Designing a nanobody against a PemK-like, MazF-like toxin

The target is a PemK-like, MazF-like toxin of a type II toxin-antitoxin system from Pseudovibrio sp. Tun.PSC04-5.I4: MRQGDLFQYRYLWAYQAKRGEEAGRKSRPCCLVIKVRDQLALFPCTTQEPEGRGRIYLEIPDLERKRANLDTRSFIVLDEFNIVRDGQLYDFESLRPQGQFSEQFLRKIARVLKDARAEKRQIQNTHRT

The starting binder is a nanobody: QVQLVESGGGLVQAGGSLRLSCAASGRTDDISAAGWFRQAPGKEREIVGAIYDILGITYYADSVRGRVTISRDYAQNTVYLQMNSLKPEDTAVYYCAATDFLLHTSVTEAEGYDYWGQGTQVTVSS

Here is the predicted structure of the unmutated complex.
């Protein structure tokens, strides 16, 4: 698994986790943005532009969308993510990535995340078990 | 440029505790990750723990898991390593390291860090 890879993953949204849900309801494209040893930070993609004041996201550029094998206009959500350990890979539909973002786009994502932290904006971390 | 200075090392009895400090100066706002490494005599330098600032993700080596905590004080530009239940095997020179590279593929490798302190000795007696 490499940074920038996209996987079909049963992502658990922060609001679902706060309700006590322990598993995502369906698979969706998620990007492995940061890998720290056995910890994988997965960020969800969606075809619906995130709603609400203060949401952090990027529209995925067309070339990156094609690299990621995403069929339609999509967004990556950056104000929440799931942390997955290497013993918790069963929520992946396949361990073969469907596509991969470029390093340039990953650096843009990382810059957005760093700037959000500098502005003390909240980014929700959901640990998967 | 970033400069790192470790302190807080010393001699401690087995079972004791120490808190190591790493004071950062210079362009510290650019730091994206910080780590603690150690090197015992005759051994290679090894990771103790790291913090990846962008997401607040921490990592700890298995040999110290549950006994150490890494934290950062942004107001003081300082990274701490709290070590508890120390063992003679923890005897080493401890180094603070940091990087300003935004994407960091491995915080466990020394080559992933651009800035290093000079080290502080920790000696744990039986």
């Amino acid at each position: 698994m490499r940074q920038g890879d996209l996987f079909q993953y049963r992502y658990l949204w922060a609001y679902q986790a706060k309700r006590g849900e322990e598993a995502g309801r369906k698979s969706r494209p998620c990007c492995l943005v940061i890998k720290v040893r056995d910890q994988l930070a997965l960020f969800p993609c969606t075809t619906q532009e995130p709603e609400g004041r203060g949401r952090i996201y990027l529209e995925i550029p067309d070339l990156e969308r094609k690299r990621a094998n995403l069929d339609t206009r999509s967004f990556i959500v950056l104000d929440e993510f799931n942390i997955v350990r290497d013993g918790q890979l069963y929520d992946f539909e396949s361990l073969r990535p469907q596509g991969q973002f470029s390093e340039q786009f990953l650096r843009k994502i990382a810059r957005v995340l760093k700037d959000a932290r500098a502005e003390k904006r909240q980014i929700q971390n959901t640990h998967r078990t | 440029q970033v400069q790192l200075v470790e302190s807080g090392g010393g001699l401690v009895q087995a079972g004791g505790s120490l808190r190591l400090s790493c004071a950062a100066s210079g362009r510290t706002d650019d730091i994206s990750a910080a780590g603690w490494f150690r090197q015992a005599p005759g051994k290679e330098r090894e990771i103790v723990g790291a913090i990846y600032d962008i997401l607040g993700i921490t990592y700890y080596a298995d040999s110290v898991r549950g006994r150490v905590t890494i934290s950062r004080d942004y107001a003081q530009n300082t990274v701490y390593l709290q070590m508890n239940s120390l063992k003679p095997e923890d005897t080493a020179v401890y180094y603070c390291a940091a990087t300003d590279f935004l994407l960091h593929t491995s915080v466990t490798e020394a080559e992933g860090y651009d800035y290093w302190g000079q080290g502080t000795q920790v000696t744990v007696s039986s």

Residues are numbered sequentially along each chain, not by an antibody scheme. The site joins the target's strand residues I34, V36, Q39, F81 and I83 to a helix spanning L106 to A118, with Q3 and R37 in loops. The nanobody's CDR2 loop lies across the strands and helix, CDR1 meets target K114, and CDR3 reaches the helix and R37.

All structures and binding outcomes here are computer predictions, not measurements. Each mutant is compared with its parent, the best design up to that point.

What does F101Y do, at a CDR3 position with no steady hold on the target? Computed binding goes up, and this mutant becomes the parent. The tyrosine makes no lasting contact either, so the contacts do not explain the gain.

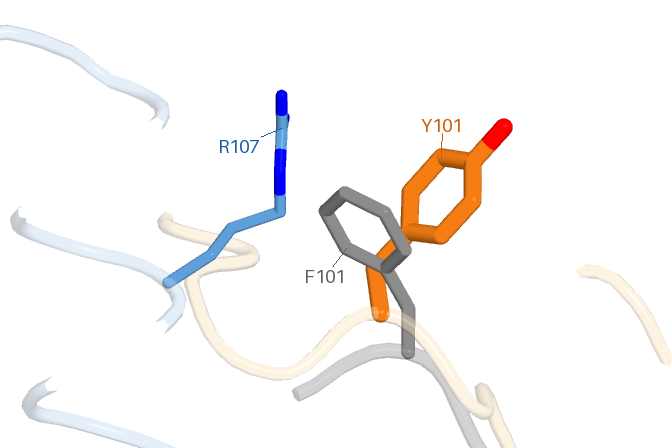
F101Y near target R107, with the old side chain gray, the new one orange and the target blue. Dashes in these pictures mark polar contacts in a single prediction; the discussion ignores those that don't recur across predictions.

How does L102W fare, given that this CDR3 leucine rests against A110, R111 and K114 of the target helix? The calculation strongly disfavors it. The tryptophan keeps A110 but otherwise moves to target V33 and I34, while binder L103 loses its own contact with A110. The large ring probably cannot fit without shifting the loop.

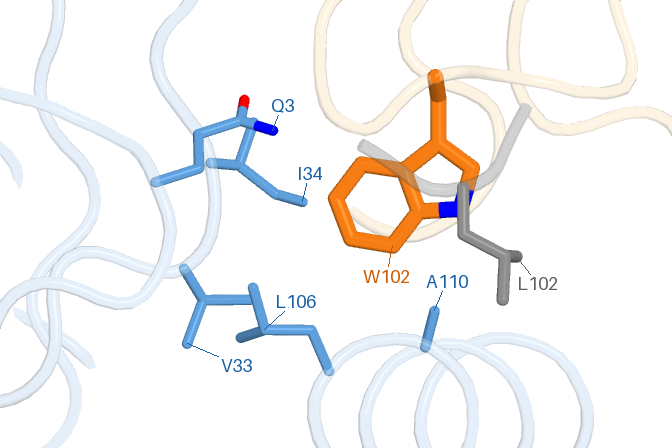
L102W with target V33, I34 and A110, the parent laid onto the mutant's pose.

In CDR2, I57 sits against target V36 and I83. What follows from I57D? Computed binding drops sharply, and the nanobody can no longer be placed with confidence. A likely reason is the cost of putting a charged group against two hydrophobic side chains.

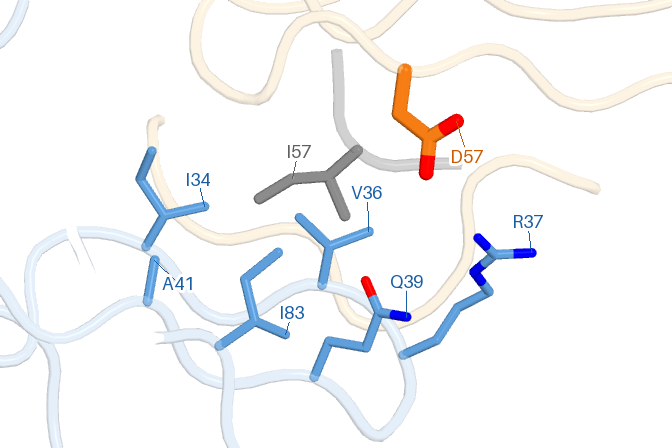
I57D among target V36, Q39 and I83.

What about L55E+G56I+I57T+L102S? In the parent, L55 nestles among target I34, F43, F81 and L113, G56 grazes R117, I57 covers V36 and I83, and L102 lies on the helix. The mutant is heavily disfavored and has no reliable pose. Turning three hydrophobic contact residues polar plausibly strips the interface of its core, though the blame cannot be divided.

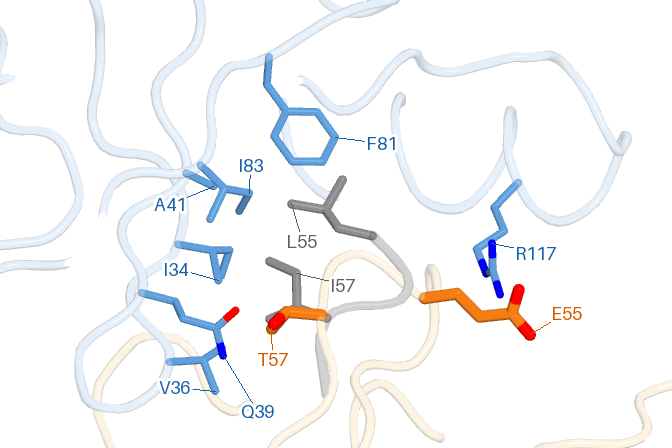
L55E and I57T laid onto the parent's pose, with target I34, V36, F81 and I83.

Where does D29S+I31A+I54V+T105Y lead? In CDR1, D29 has a backbone hydrogen bond with target K114, which I31 just brushes; I54 in CDR2 touches target L113 and K114, and T105 in CDR3 touches Q3. Computed binding goes down. The smaller A31 and V54 keep the same partners, but S29 and Y105 hold none steadily, and those lost contacts may account for the decline.

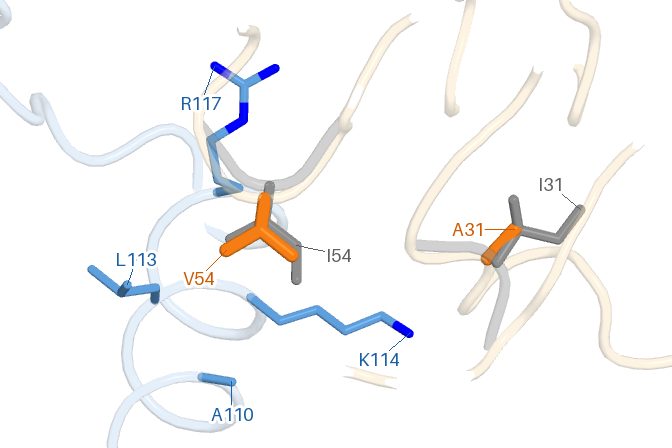
I54V and I31A beside target L113, K114 and R117.

Binder L103, in CDR3, leans on target L106, R107 and A110 and has a backbone hydrogen bond with Q3, while D30 in CDR1 has one with K114. What comes of D30E+I57A+L103H, which also changes the isoleucine over target V36 and I83? It is disfavored by a wide margin, with no trustworthy placement. Alanine is short and histidine fairly polar, so two hydrophobic contacts may be weakened together.

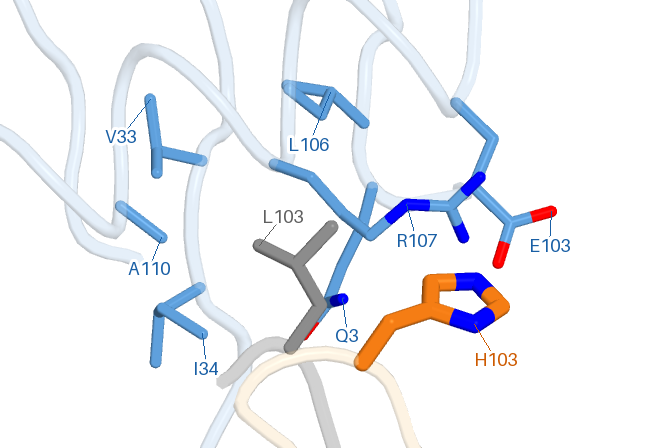
L103H laid onto the parent's pose, near target Q3, L106, R107 and A110.

How does the calculation treat D29G+Y52W+D53E+L103P? Besides D29 at target K114 and L103 on the helix, this alters two CDR2 residues: Y52, which lies on target I34 and V36, and D53, which has a backbone hydrogen bond with R117. Computed binding falls steeply, and no dependable pose emerges. Glycine loosens a backbone and proline constrains it, so altered loop shapes are one possible cause.

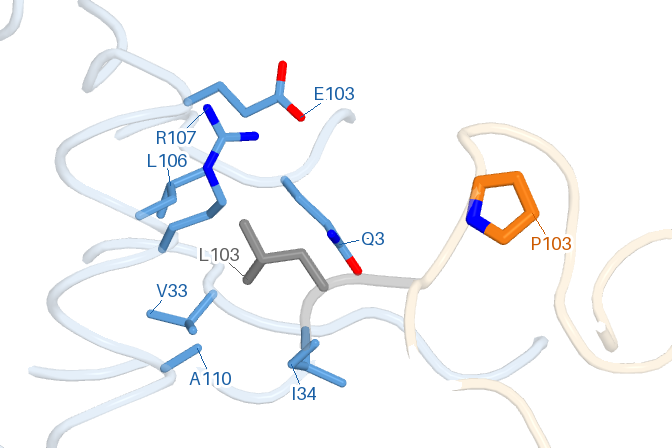
L103P laid onto the parent's pose, with target Q3, L106 and A110.

What does I57T do alone at the contact with target V36 and I83? It is strongly disfavored, leaving the pose uncertain. Threonine is branched like isoleucine and uncharged, so charge cannot be the whole explanation at this position. Together with I57D, this suggests a need for a sizeable, nonpolar side chain.

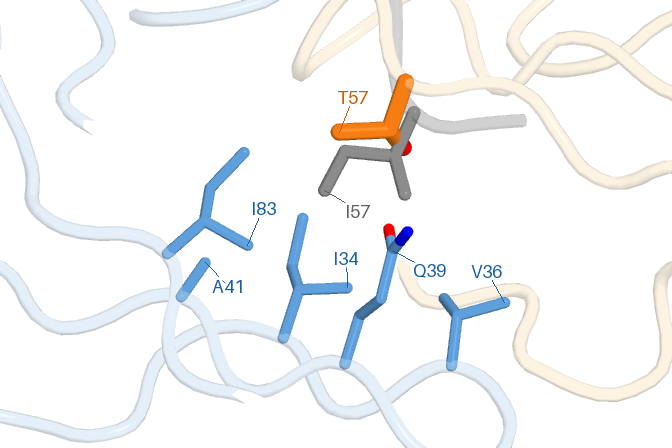
I57T beside target V36, Q39 and I83.

And Y52K, which replaces the ring lying on target I34 and V36? Computed binding stays about level, and the parent is kept. The lysine touches both residues, presumably through its hydrocarbon stem, so a ring seems optional. Elsewhere, binder I54 lets go of target K114, and binder L103 trades target A110 for target E103.

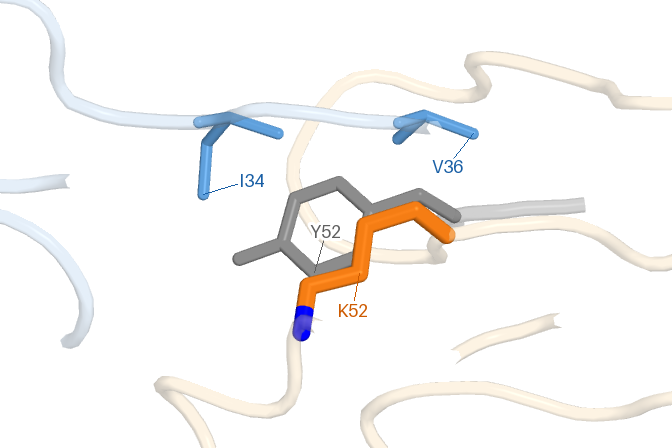
Y52K with target I34 and V36.

What happens with D30V+T58R+Y59F? Binder D30 and T58 have backbone hydrogen bonds with target K114 and Q39 respectively, and Y59, next to T58 in CDR2, rests on R37. The calculation disfavors this mutant heavily and cannot settle on a placement. A new arginine near target R37 might be repelled, but that substitution is not tested alone.

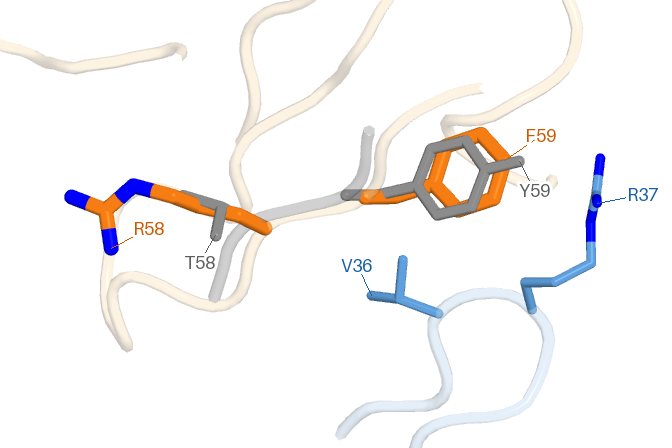
Y59F and T58R near target V36 and R37.

How about D53Q+L102Q+L103R+T108E, which changes D53 at target R117, both CDR3 leucines on the helix, and T108, a CDR3 residue resting on target R37? Computed binding goes far down. Salt bridges do form, from binder R103 to target E103 and from binder E108 to R37, and I54 gains a backbone hydrogen bond with R117. However, Q102 has no steady partner, Q53 only skims R117, and T105 leaves target Q3. The new charge pairs apparently cannot repay the lost contacts, particularly the leucines' packing.

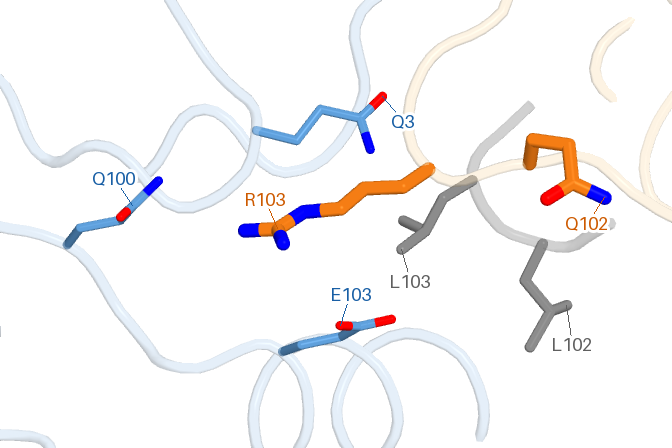
L103R and L102Q with target Q3, Q100 and E103, the parent laid onto the mutant's pose.

What is the effect of I31N+Y59R+L103F+T108R? In the parent, I31 brushes target K114, L103 lies on the helix, and both Y59 and T108 touch R37. The mutant is strongly disfavored, and its pose is unresolved. Two arginines beside target R37 could cause repulsion, and phenylalanine may fit the helix poorly.

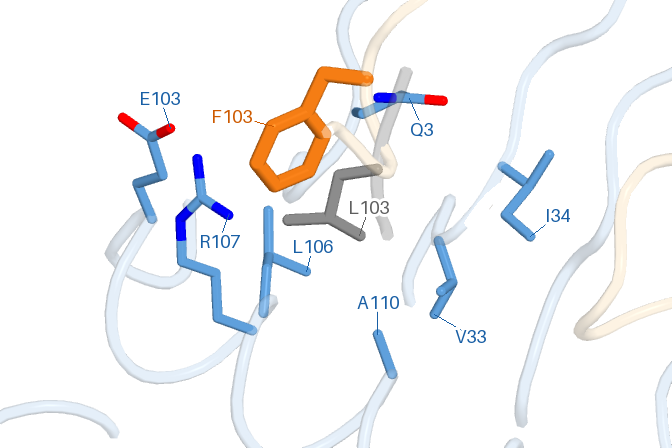
L103F among target L106, R107 and A110.

How does Y52K+L55M+I57Q+T105Q compare? The three CDR2 residues cover the hydrophobic patch around target I34, V36, F81 and I83, while T105 meets Q3. Computed binding goes down a long way, with no convincing placement. Since Y52K alone changes little, suspicion falls on the others, and a polar glutamine at 57 fits the earlier losses there.

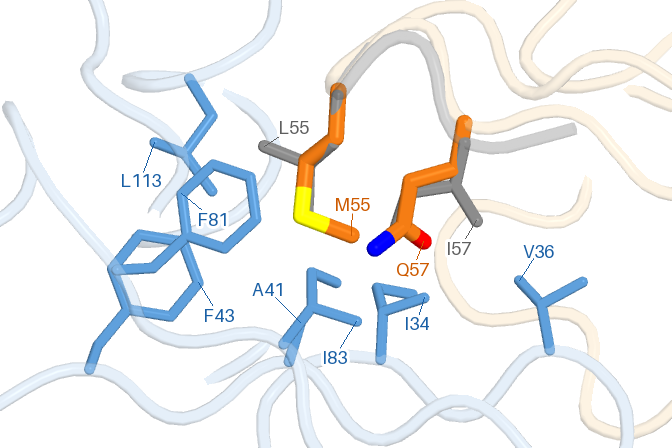
L55M and I57Q laid onto the parent's pose, with target I34, V36, F81 and I83.

What does S32A+I54L+Y101D+T108D bring? Neither S32 in CDR1 nor Y101 has a steady partner, whereas I54 touches target L113 and K114, and T108 touches R37. The calculation strongly favors this mutant, and it becomes the parent. D101 forms a salt bridge with target R107 and D108 with R37, while A32 meets K114 and L54 lies against L113 and R117.

The surroundings adjust too. Backbone hydrogen bonds now join binder I31 to target R117 and binder L55 to target N125, while those of D29 and D53 disappear. Binder Y52 leaves I34, and framework R72 comes close to the like-charged target R117. Pairing two target arginines with acids while keeping the CDR3 leucines probably helps, although no single substitution can be credited.

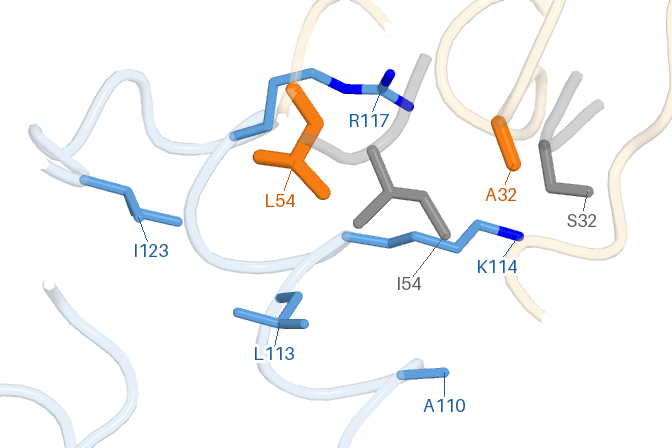
I54L and S32A beside target L113, K114 and R117.

What results from L54I+L55I+S106G? In this parent, L54 touches target L113 and R117, L55 touches I34 and F81 and bonds to N125, and binder S106 in CDR3 has no steady contact. Computed binding goes up, and all three substitutions are kept. The restored I54 adds target K114 to its partners, I55 retains the leucine's contacts, and G106 still has none. A closer fit in CDR2 or a more flexible CDR3 could be responsible.

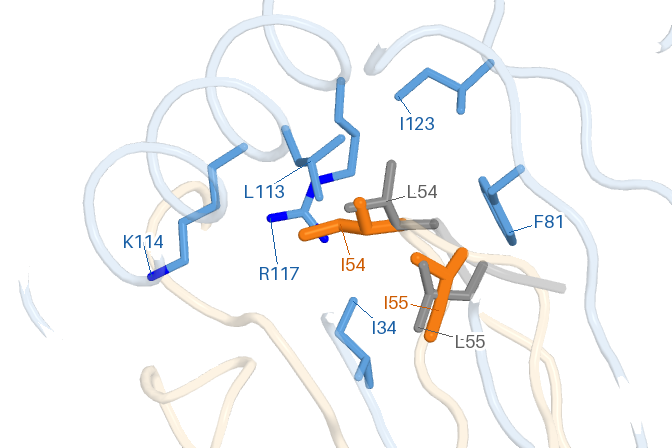
L55I and L54I with target I34, F81, L113, K114 and R117.

This mutant is the best design overall. It differs from the start by S32A+L55I+F101D+S106G+T108D, its computed binding is far higher, and its interface is predicted with confidence.

Its sequence is: QVQLVESGGGLVQAGGSLRLSCAASGRTDDIAAAGWFRQAPGKEREIVGAIYDIIGITYYADSVRGRVTISRDYAQNTVYLQMNSLKPEDTAVYYCAATDDLLHTGVDEAEGYDYWGQGTQVTVSS

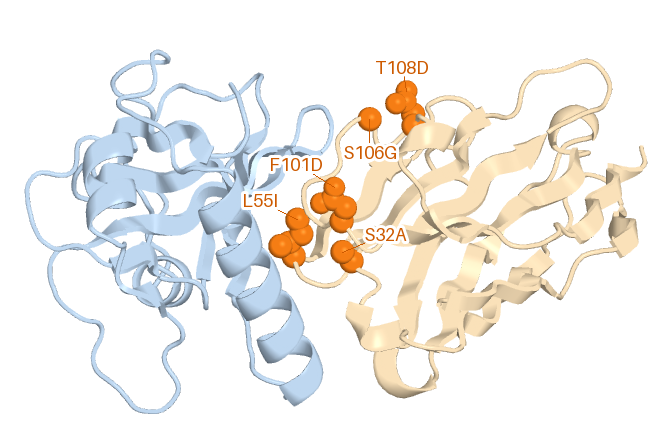
The final complex, with the target pale blue, the binder pale orange and side chains that differ from the start as orange spheres.

Against this target, the predictions favor a hydrophobic center built from two binder loops. In CDR2, isoleucine or leucine at 54 and 55 covers target L113, I34 and F81, and I57 covers V36 and I83. In CDR3, L102 and L103 lie along the helix. The evidence is most direct for keeping I57 and L102, where single substitutions sharply lower computed binding; the others change only in combination. Position 52 is more forgiving, accepting lysine as well as tyrosine.

Around that center, the predictions favor acids facing the target's arginines: binder D101 at R107, D108 at R37 and D53 at R117. The best design also keeps Y59 on target R37 and backbone hydrogen bonds with Q39, K114 and R117. The calculation disfavors small or polar residues at 57, tryptophan at 102, and combinations that put arginine near target R37 or give up the CDR3 leucines, even when new salt bridges form in exchange.